# Shaping a minibinder against KhpA

A lone tyrosine stands out on the largely helical surface considered here, among leucines, small polar residues and charged side chains. It belongs to the target, the bacterial RNA-binding protein KhpA.

Target sequence: MSHNKHNDDSDLTGLVEYIAKSLVDDPTQVKVRRRDSNNAVILELKVAPQDTGRIIGKGGRVANAIRNLLRVGESDSRSKRVILKIQ

Starting binder, 92 residues: SSREKIREKERELIEKIEELRSEKGVSRDEKLDKILDFMDELAEILREKKEVGEKVNDEDMEEIIELLTSVLEDFNPEAAKAFKKFLKKILS

Here is the predicted structure of the unmutated complex.
Amino acid sequence: MSHNKHNDDSDLTGLVEYIAKSLVDDPTQVKVRRRDSNNAVILELKVAPQDTGRIIGKGGRVANAIRNLLRVGESDSRSKRVILKIQ
Amino acid sequence: SSREKIREKERELIEKIEELRSEKGVSRDEKLDKILDFMDELAEILREKKEVGEKVNDEDMEEIIELLTSVLEDFNPEAAKAFKKFLKKILS
């Protein structure tokens, strides 16, 4: 039984999910999925179609604020990039 | 020095958050814009601290987190709880 896997990547998906649920009209359709590649961690955020504009925000400001917070986790050059895709 | 400039940015952010807390008649959209600005400034400070090897979690940073959480609570209590939990994990 592993001892170190209970809190691995849920922090990033949990942040995105919780922020999105706080901003949308229909939080029940908020889904966050993590996909890893060699060079990146991709967080795919899906919301109800009527909520997409709210998550992007005017001039993309809401999406960019979330991306800026996620970039704090990219603490060195050897860390994978974290990419937020809004679907 | 780089450390002194980072401390000035922390104190300026504290002042900005305190100004928002005292403002009356701020619309929900305007409040969101300011909160997003504060989040951007906080992220920049955290990245600068990591780049120069400064201790990330100091007294000014804890005050920023408490003040920003307070502003978020007035705006959206559930978002404030998640934000505080996330930042404490990053800073630990």
């Amino acid at each position: 039984m592993s001892h170190n896997k209970h809190n691995d990547d849920s922090d990033l998906t949990g942040l995105v999910e919780y922020i999105a649920k706080s901003l949308v009209d229909d939080p029940t359709q908020v889904k966050v999925r993590r996909r890893d590649s060699n060079n990146a961690v991709i967080l795919e955020l899906k919301v109800a179609p009527q909520d997409t504009g709210r998550i992007i925000g005017k001039g993309g400001r809401v999406a960019n604020a979330i991306r800026n917070l996620l970039r704090v986790g990219e603490s060195d050059s050897r860390s994978k990039r974290v990419i937020l895709k809004i679907q | 020095s780089s450390r002194e400039k980072i401390r000035e940015k922390e104190r300026e952010l504290i002042e900005k958050i305190e100004e928002l807390r005292s403002e009356k008649g701020v619309s929900r959209d305007e409040k969101l814009d300011k909160i997003l600005d504060f989040m951007d400034e906080l992220a920049e400070i955290l990245r600068e601290k990591k780049e120069v090897g400064e201790k990330v979690n100091d007294e000014d940073m804890e005050e920023i987190i408490e003040l920003l959480t307070s502003v978020l609570e007035d705006f959206n209590p559930e978002a404030a709880k998640a934000f505080k939990k996330f930042l404490k994990k990053i800073l630990s």

All structures and binding outcomes below were computed rather than measured. Each design was made from the best one so far, called the incumbent, and compared with it. Mutations always refer to the binder. The starting binder had no reliably predicted pose, so its residues had no contacts that could be assigned.

## The binder's helix 2

Design 1 combined D40K+L46Q, reversing a charge and making a hydrophobic side chain polar. The variant looked like a worse binder than the incumbent in the prediction. It also lacked a reliable pose, so contacts could not explain the decline, and neither mutation could be singled out.

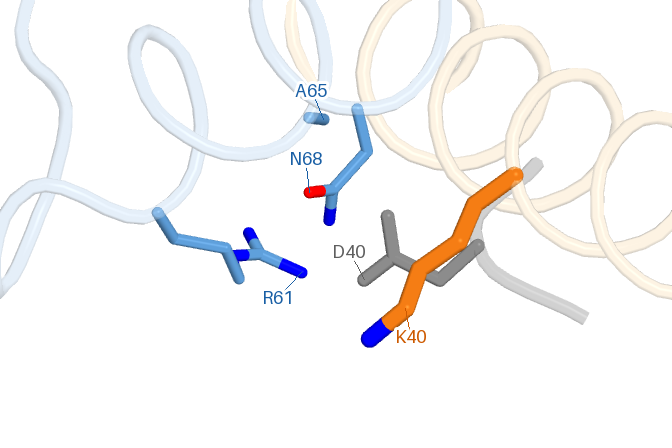
D40K beside target R61, A65 and N68, with the old side chain gray, the new one orange and target residues blue. The close-ups each come from a single predicted structure, whose polar contacts are dashed; a bond that most other predictions lack is treated as absent in the text.

## Helix 4 and the loop before it

Design 2 made F86L in helix 4, exchanging an aromatic ring for a smaller aliphatic group. The mutation left predicted affinity about where it was. The pose remained uncertain, so the result said little about what this position needed.

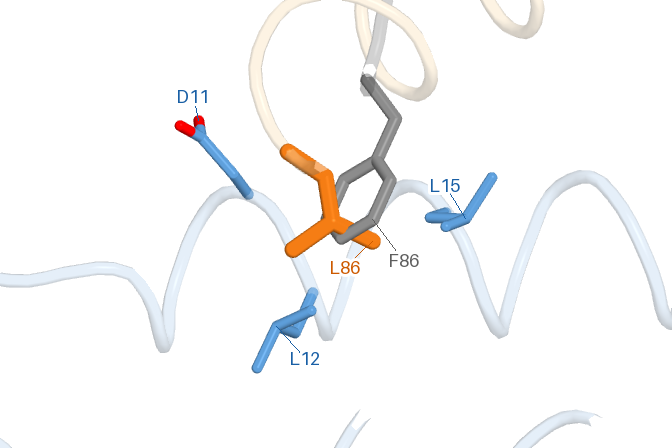
F86L with target D11, L12 and L15.

Design 3, K81N, removed a positive charge from the same helix. Its modelled interface was likely on a par with the incumbent's. N81 made no consistent contact with the target, which may be why the substitution mattered little.

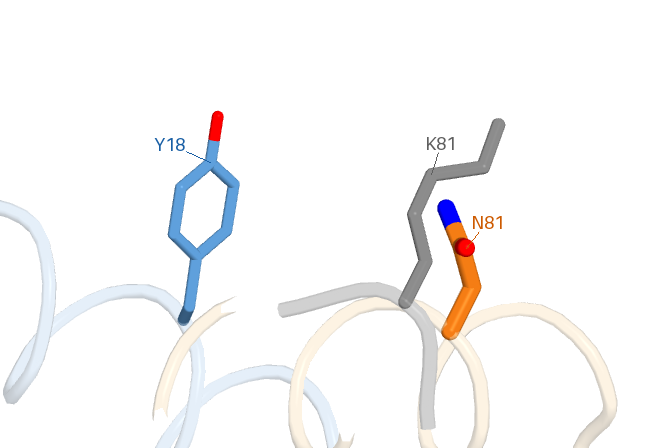
K81N with target Y18.

Design 4, E78D, shortened an acidic side chain in helix 4. The binder was predicted to hold on about as tightly as before. D78 only grazed target S22, and repositioning the negative charge apparently offered little.

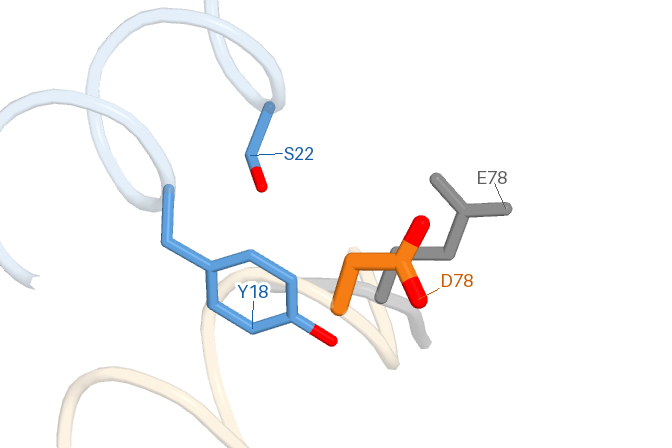
E78D with target Y18 and S22.

Design 5, N76S, put a smaller polar residue in the loop. Predicted affinity was neither gained nor lost. S76 made only marginal contact with target S22, perhaps too little to matter.

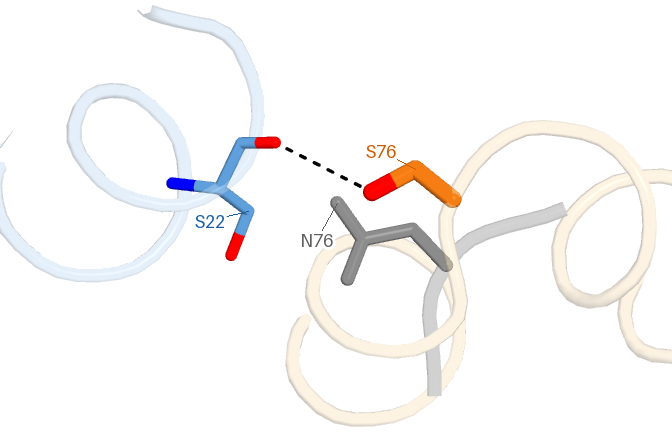
N76S with target S22.

## Positions 33, 50, 78 and 82

Design 6 paired D33W+K50V, replacing two charged residues of helix 2 with hydrophobic ones. No appreciable effect on affinity was expected. W33 lay against target G57, R61 and V62, while V50 brushed S75. The added packing brought no net benefit, although opposing effects of the two mutations could not be excluded. The starting sequence was still the incumbent.

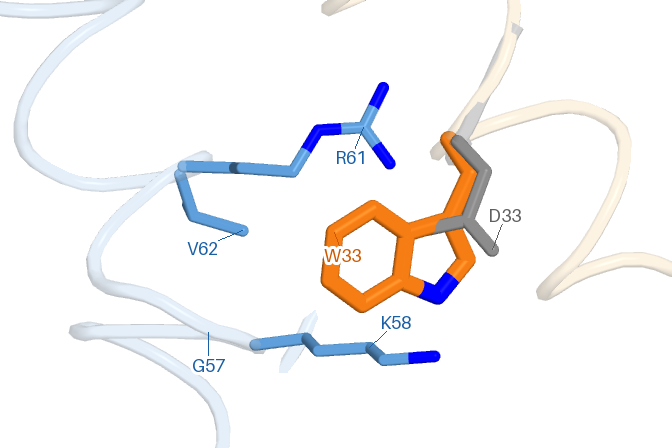
D33W with target G57, K58, R61 and V62, the old binder laid onto the new pose.

Design 7, E78N, replaced the glutamate in helix 4, whose contacts were undefined, with a shorter, neutral amide. This variant looked like a better binder in the model and became the incumbent. N78 packed against target S22. Aspartate, of nearly the same size, had not helped, which suggested that losing the charge was important. A neutral amide is generally easier to bury than a carboxylate.

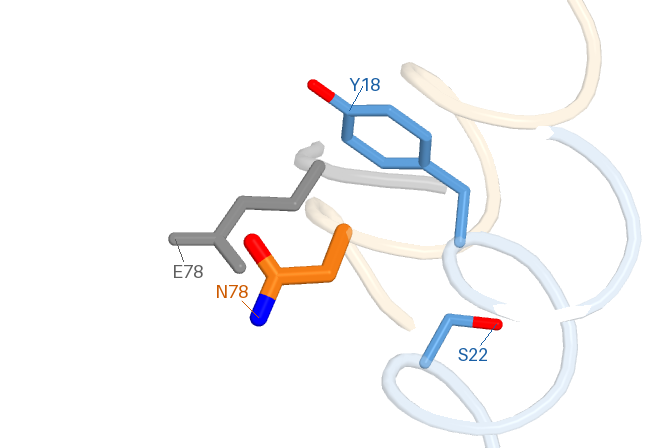
E78N with target Y18 and S22.

Design 8, D33R, reversed the charge of a helix 2 residue that lightly touched target R61. The mutation weakened predicted affinity and was dropped. The complex no longer had a dependable pose. Repulsion between the two arginines was a plausible cause, consistent with the uncharged tryptophan having been tolerated here in design 6.

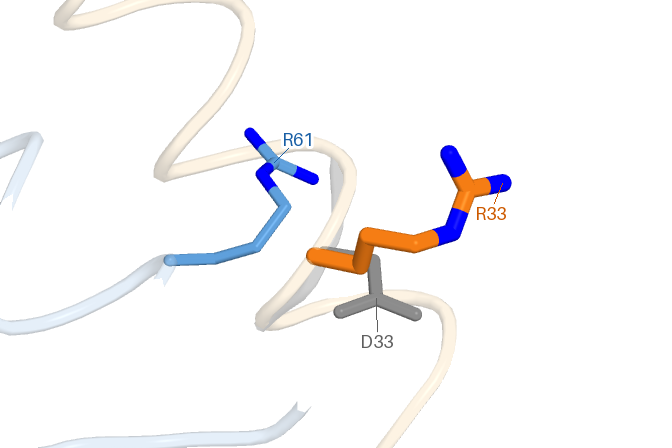
D33R with target R61, the variant laid onto the earlier design's pose.

Design 9, A82S, added a hydroxyl to a helix 4 alanine that rested on target Y18 and I19. The predicted interface was about as good as the incumbent's, and the mutation was not retained. S82 contacted target L15 instead, while binder A79 picked up Y18 and F83 picked up L15. The helix seemed to have traded one set of contacts for a comparable one.

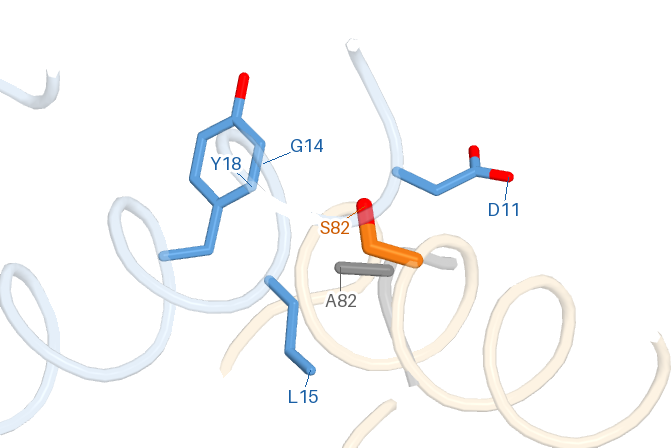
A82S with target D11, G14, L15 and Y18, the old binder laid onto the new pose.

## The hydrophobic face and its margins

Design 10 combined L36V+F75L. L36, in helix 2, had packed against target R61 and V62, whereas F75, in helix 3, had no regular target contact. The binder was predicted to hold on far more tightly, and both mutations were carried forward. V36 kept the contact with V62, L75 stayed off the target, and binder A79 gained packing against Y18. Smaller side chains may have let the helices seat more closely, but the credit could not be divided between the mutations.

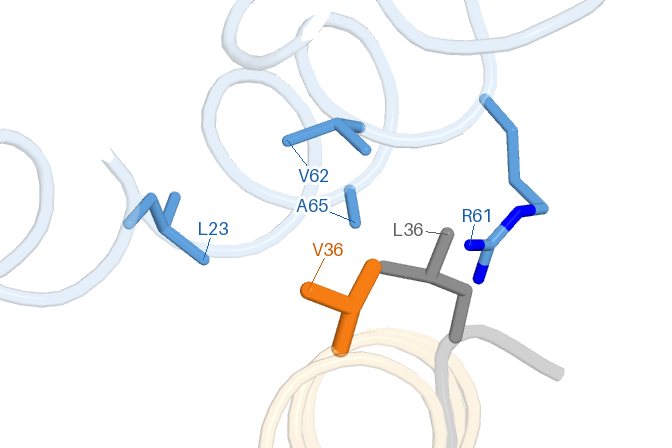
L36V with target L23, R61, V62 and A65.

Design 11 made P77A+I90L, both in helix 4. P77 had no lasting target contact, and I90 lay against target V72 and G73. A great deal of predicted affinity was lost, and the pair was discarded. A77 remained off the target, L90 kept only V72, and binder A43 gained L69. Leucine branches farther from the backbone than isoleucine and may have fitted less well beside the glycine. Alternatively, removing the proline may have loosened the start of the helix.

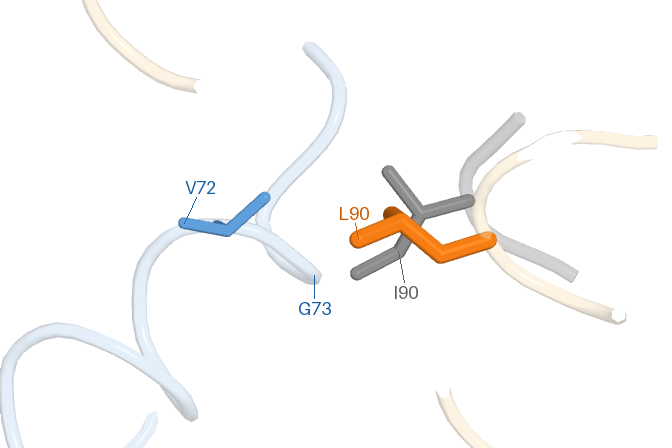
I90L with target V72 and G73.

Design 12, L91A, truncated a helix 4 leucine that did not consistently touch the target. The expected effect on affinity was detrimental. A91 made no steady contact either, and binder M39 actually gained packing against target I66 and L69, as did A43 against L69. These contacts did not explain the loss. The leucine may have supported the binder's own fold, and it was kept.

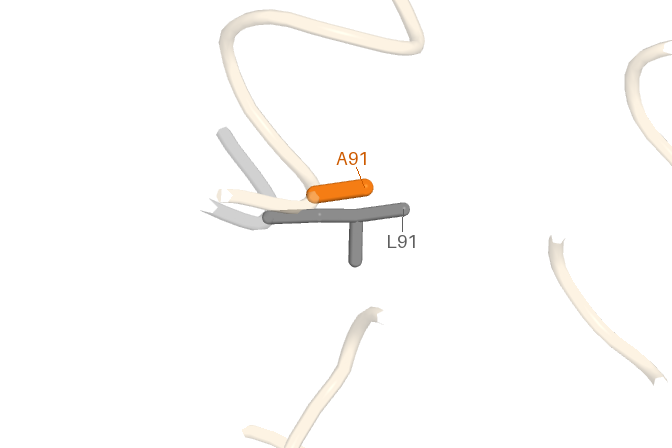
L91A, with no target residue close enough to be drawn.

Design 13 joined V36L+N76G. V36 had packed against target V62, and N76, in the loop, had hydrogen-bonded to S22. The variant looked like a far worse binder in the prediction and was set aside. No reliable pose remained. Restoring leucine may have undone part of the gain in design 10, while glycine removed the hydrogen-bonding side chain and probably made the loop more flexible. Either or both could have been responsible.

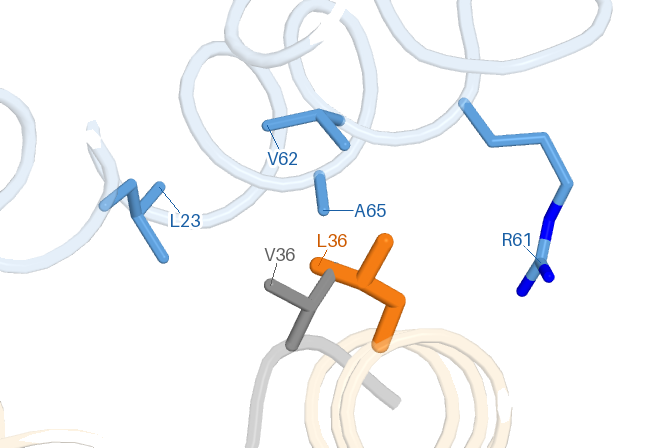
V36L with target L23, R61, V62 and A65.

## The charged edges

Design 14 made L87V+K89Q in helix 4. L87 had just reached target L69, while K89 formed a salt bridge with D11 and a hydrogen bond to the backbone of K5. The pair lowered predicted affinity and was not kept. V87 had no steady target contact, and Q89 made only a hydrogen bond to D11. Giving up the charge pair was a reasonable explanation, though the smaller valine could also have contributed.

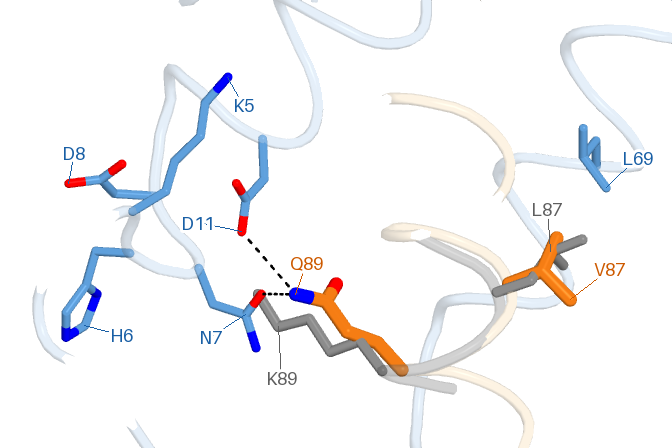
K89Q and L87V with target K5, H6, N7, D8, D11 and L69.

Design 15, L32K, changed a helix 2 leucine that lay against target S22 and L23. The modelled interface was likely better than the incumbent's, and this design took its place. K32 still packed against L23, and binder V36 now did so too, although binder R28 lost a hydrogen bond to the backbone of S22. Lysine can pack with its hydrocarbon stem while leaving its charged tip in water, which may suit this edge. Nearby target D25 might have added attraction, but no salt bridge to it appeared in this design.

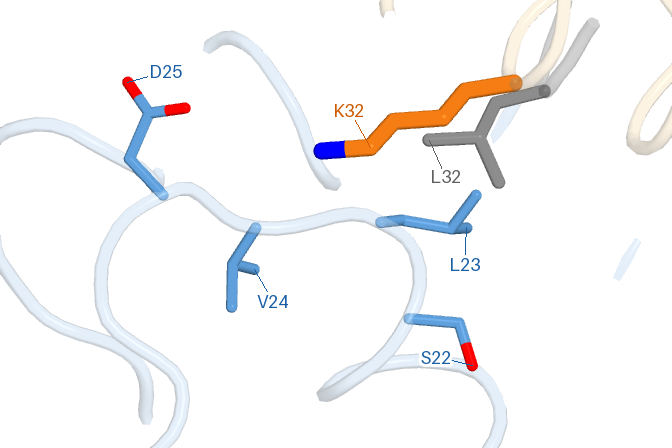
L32K with target S22, L23, V24 and D25.

## The middle of helix 4

Design 16 combined A80Y+F86D. A80 had no regular target contact, whereas F86 nestled among target L12, L15, L69 and G73. The binder was predicted to hold on far more loosely, and the incumbent stood. Y80 made no steady contact, D86 sat near the like charge of target D11, and the pose shifted. Binder N78 lost Y18, F83 lost L69, and K85 lost its salt bridge to D11. At the other edge, binder K32 gained a salt bridge to D25 and a hydrogen bond to the backbone of L23, and V36 reached R61. An acid seemed ill suited to the hydrophobic pocket, but this pair could not establish its cost.

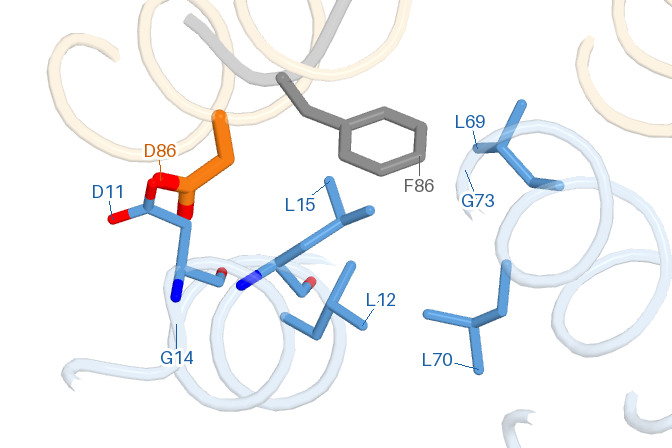
F86D with target D11, L12, G14, L15, L69, L70 and G73.

Design 17 made A80Y alone, enlarging the same non-contacting alanine. Much predicted affinity was lost, and the mutation was rejected. Y80 again stayed off the target, yet binder D40 lost A65 and F83 lost L69. New contacts, from binder M39 to A65 and L69 and from K32 to the backbone of L23, did not compensate. The bulky ring may have displaced the binder's helices from within. Because A80Y was so damaging by itself, the result of design 16 could not be attributed to F86D.

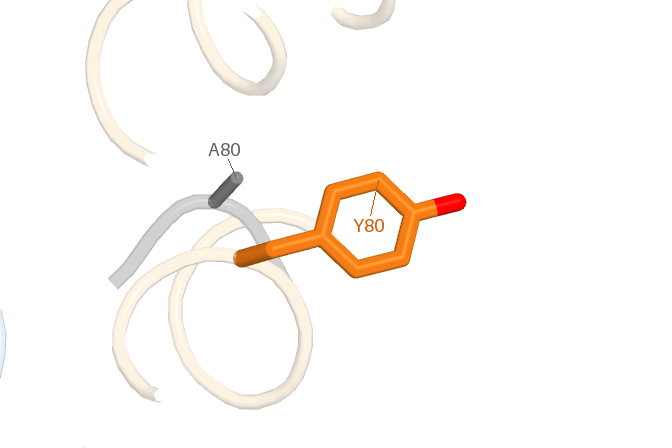
A80Y, with no target residue close enough to be drawn.

## What the KhpA surface favors

The best binder overall was design 15, carrying L32K+L36V+F75L+E78N. It was predicted to bind far better than the starting sequence, with a confidently modelled interface.

Final sequence: SSREKIREKERELIEKIEELRSEKGVSRDEKKDKIVDFMDELAEILREKKEVGEKVNDEDMEEIIELLTSVLEDLNPNAAKAFKKFLKKILS

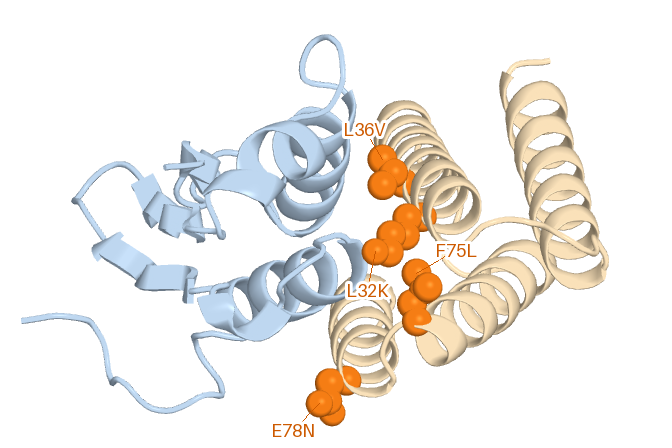
The whole final complex, with the target pale blue, the binder pale orange and the side chains that differ from the start as orange spheres.

The predictions favored a hydrophobic center built from helices 2 and 4. Binder F83 and F86 covered target L15 and L69, with F86 also reaching L12 and G73. V36 met L23 and V62, M39 met I19, and L46 and I90 met V72. Several of these roles were inferred from the structure alone.

Around that center, the models favored small or neutral residues facing target Y18 and S22, namely binder N76, N78 and A79. Complementary charges lined the edges: acidic D29 faced target R54, D33 and D37 faced R61, and basic K85 and K89 faced D11. Binder D40 hydrogen-bonded to N68, and lysine was preferred over leucine at position 32, beside L23.

The predictions argued against arginine at binder position 33, an acid at 78, a bulky ring at 80 and truncation of L91. Paired mutations also suggested, less firmly, keeping V36, L75, N76, P77, L87, K89 and I90. Positions 80 and 91 made no steady contact with KhpA, so the models appeared to favor preserving the binder's internal packing along with the face it presented to the target.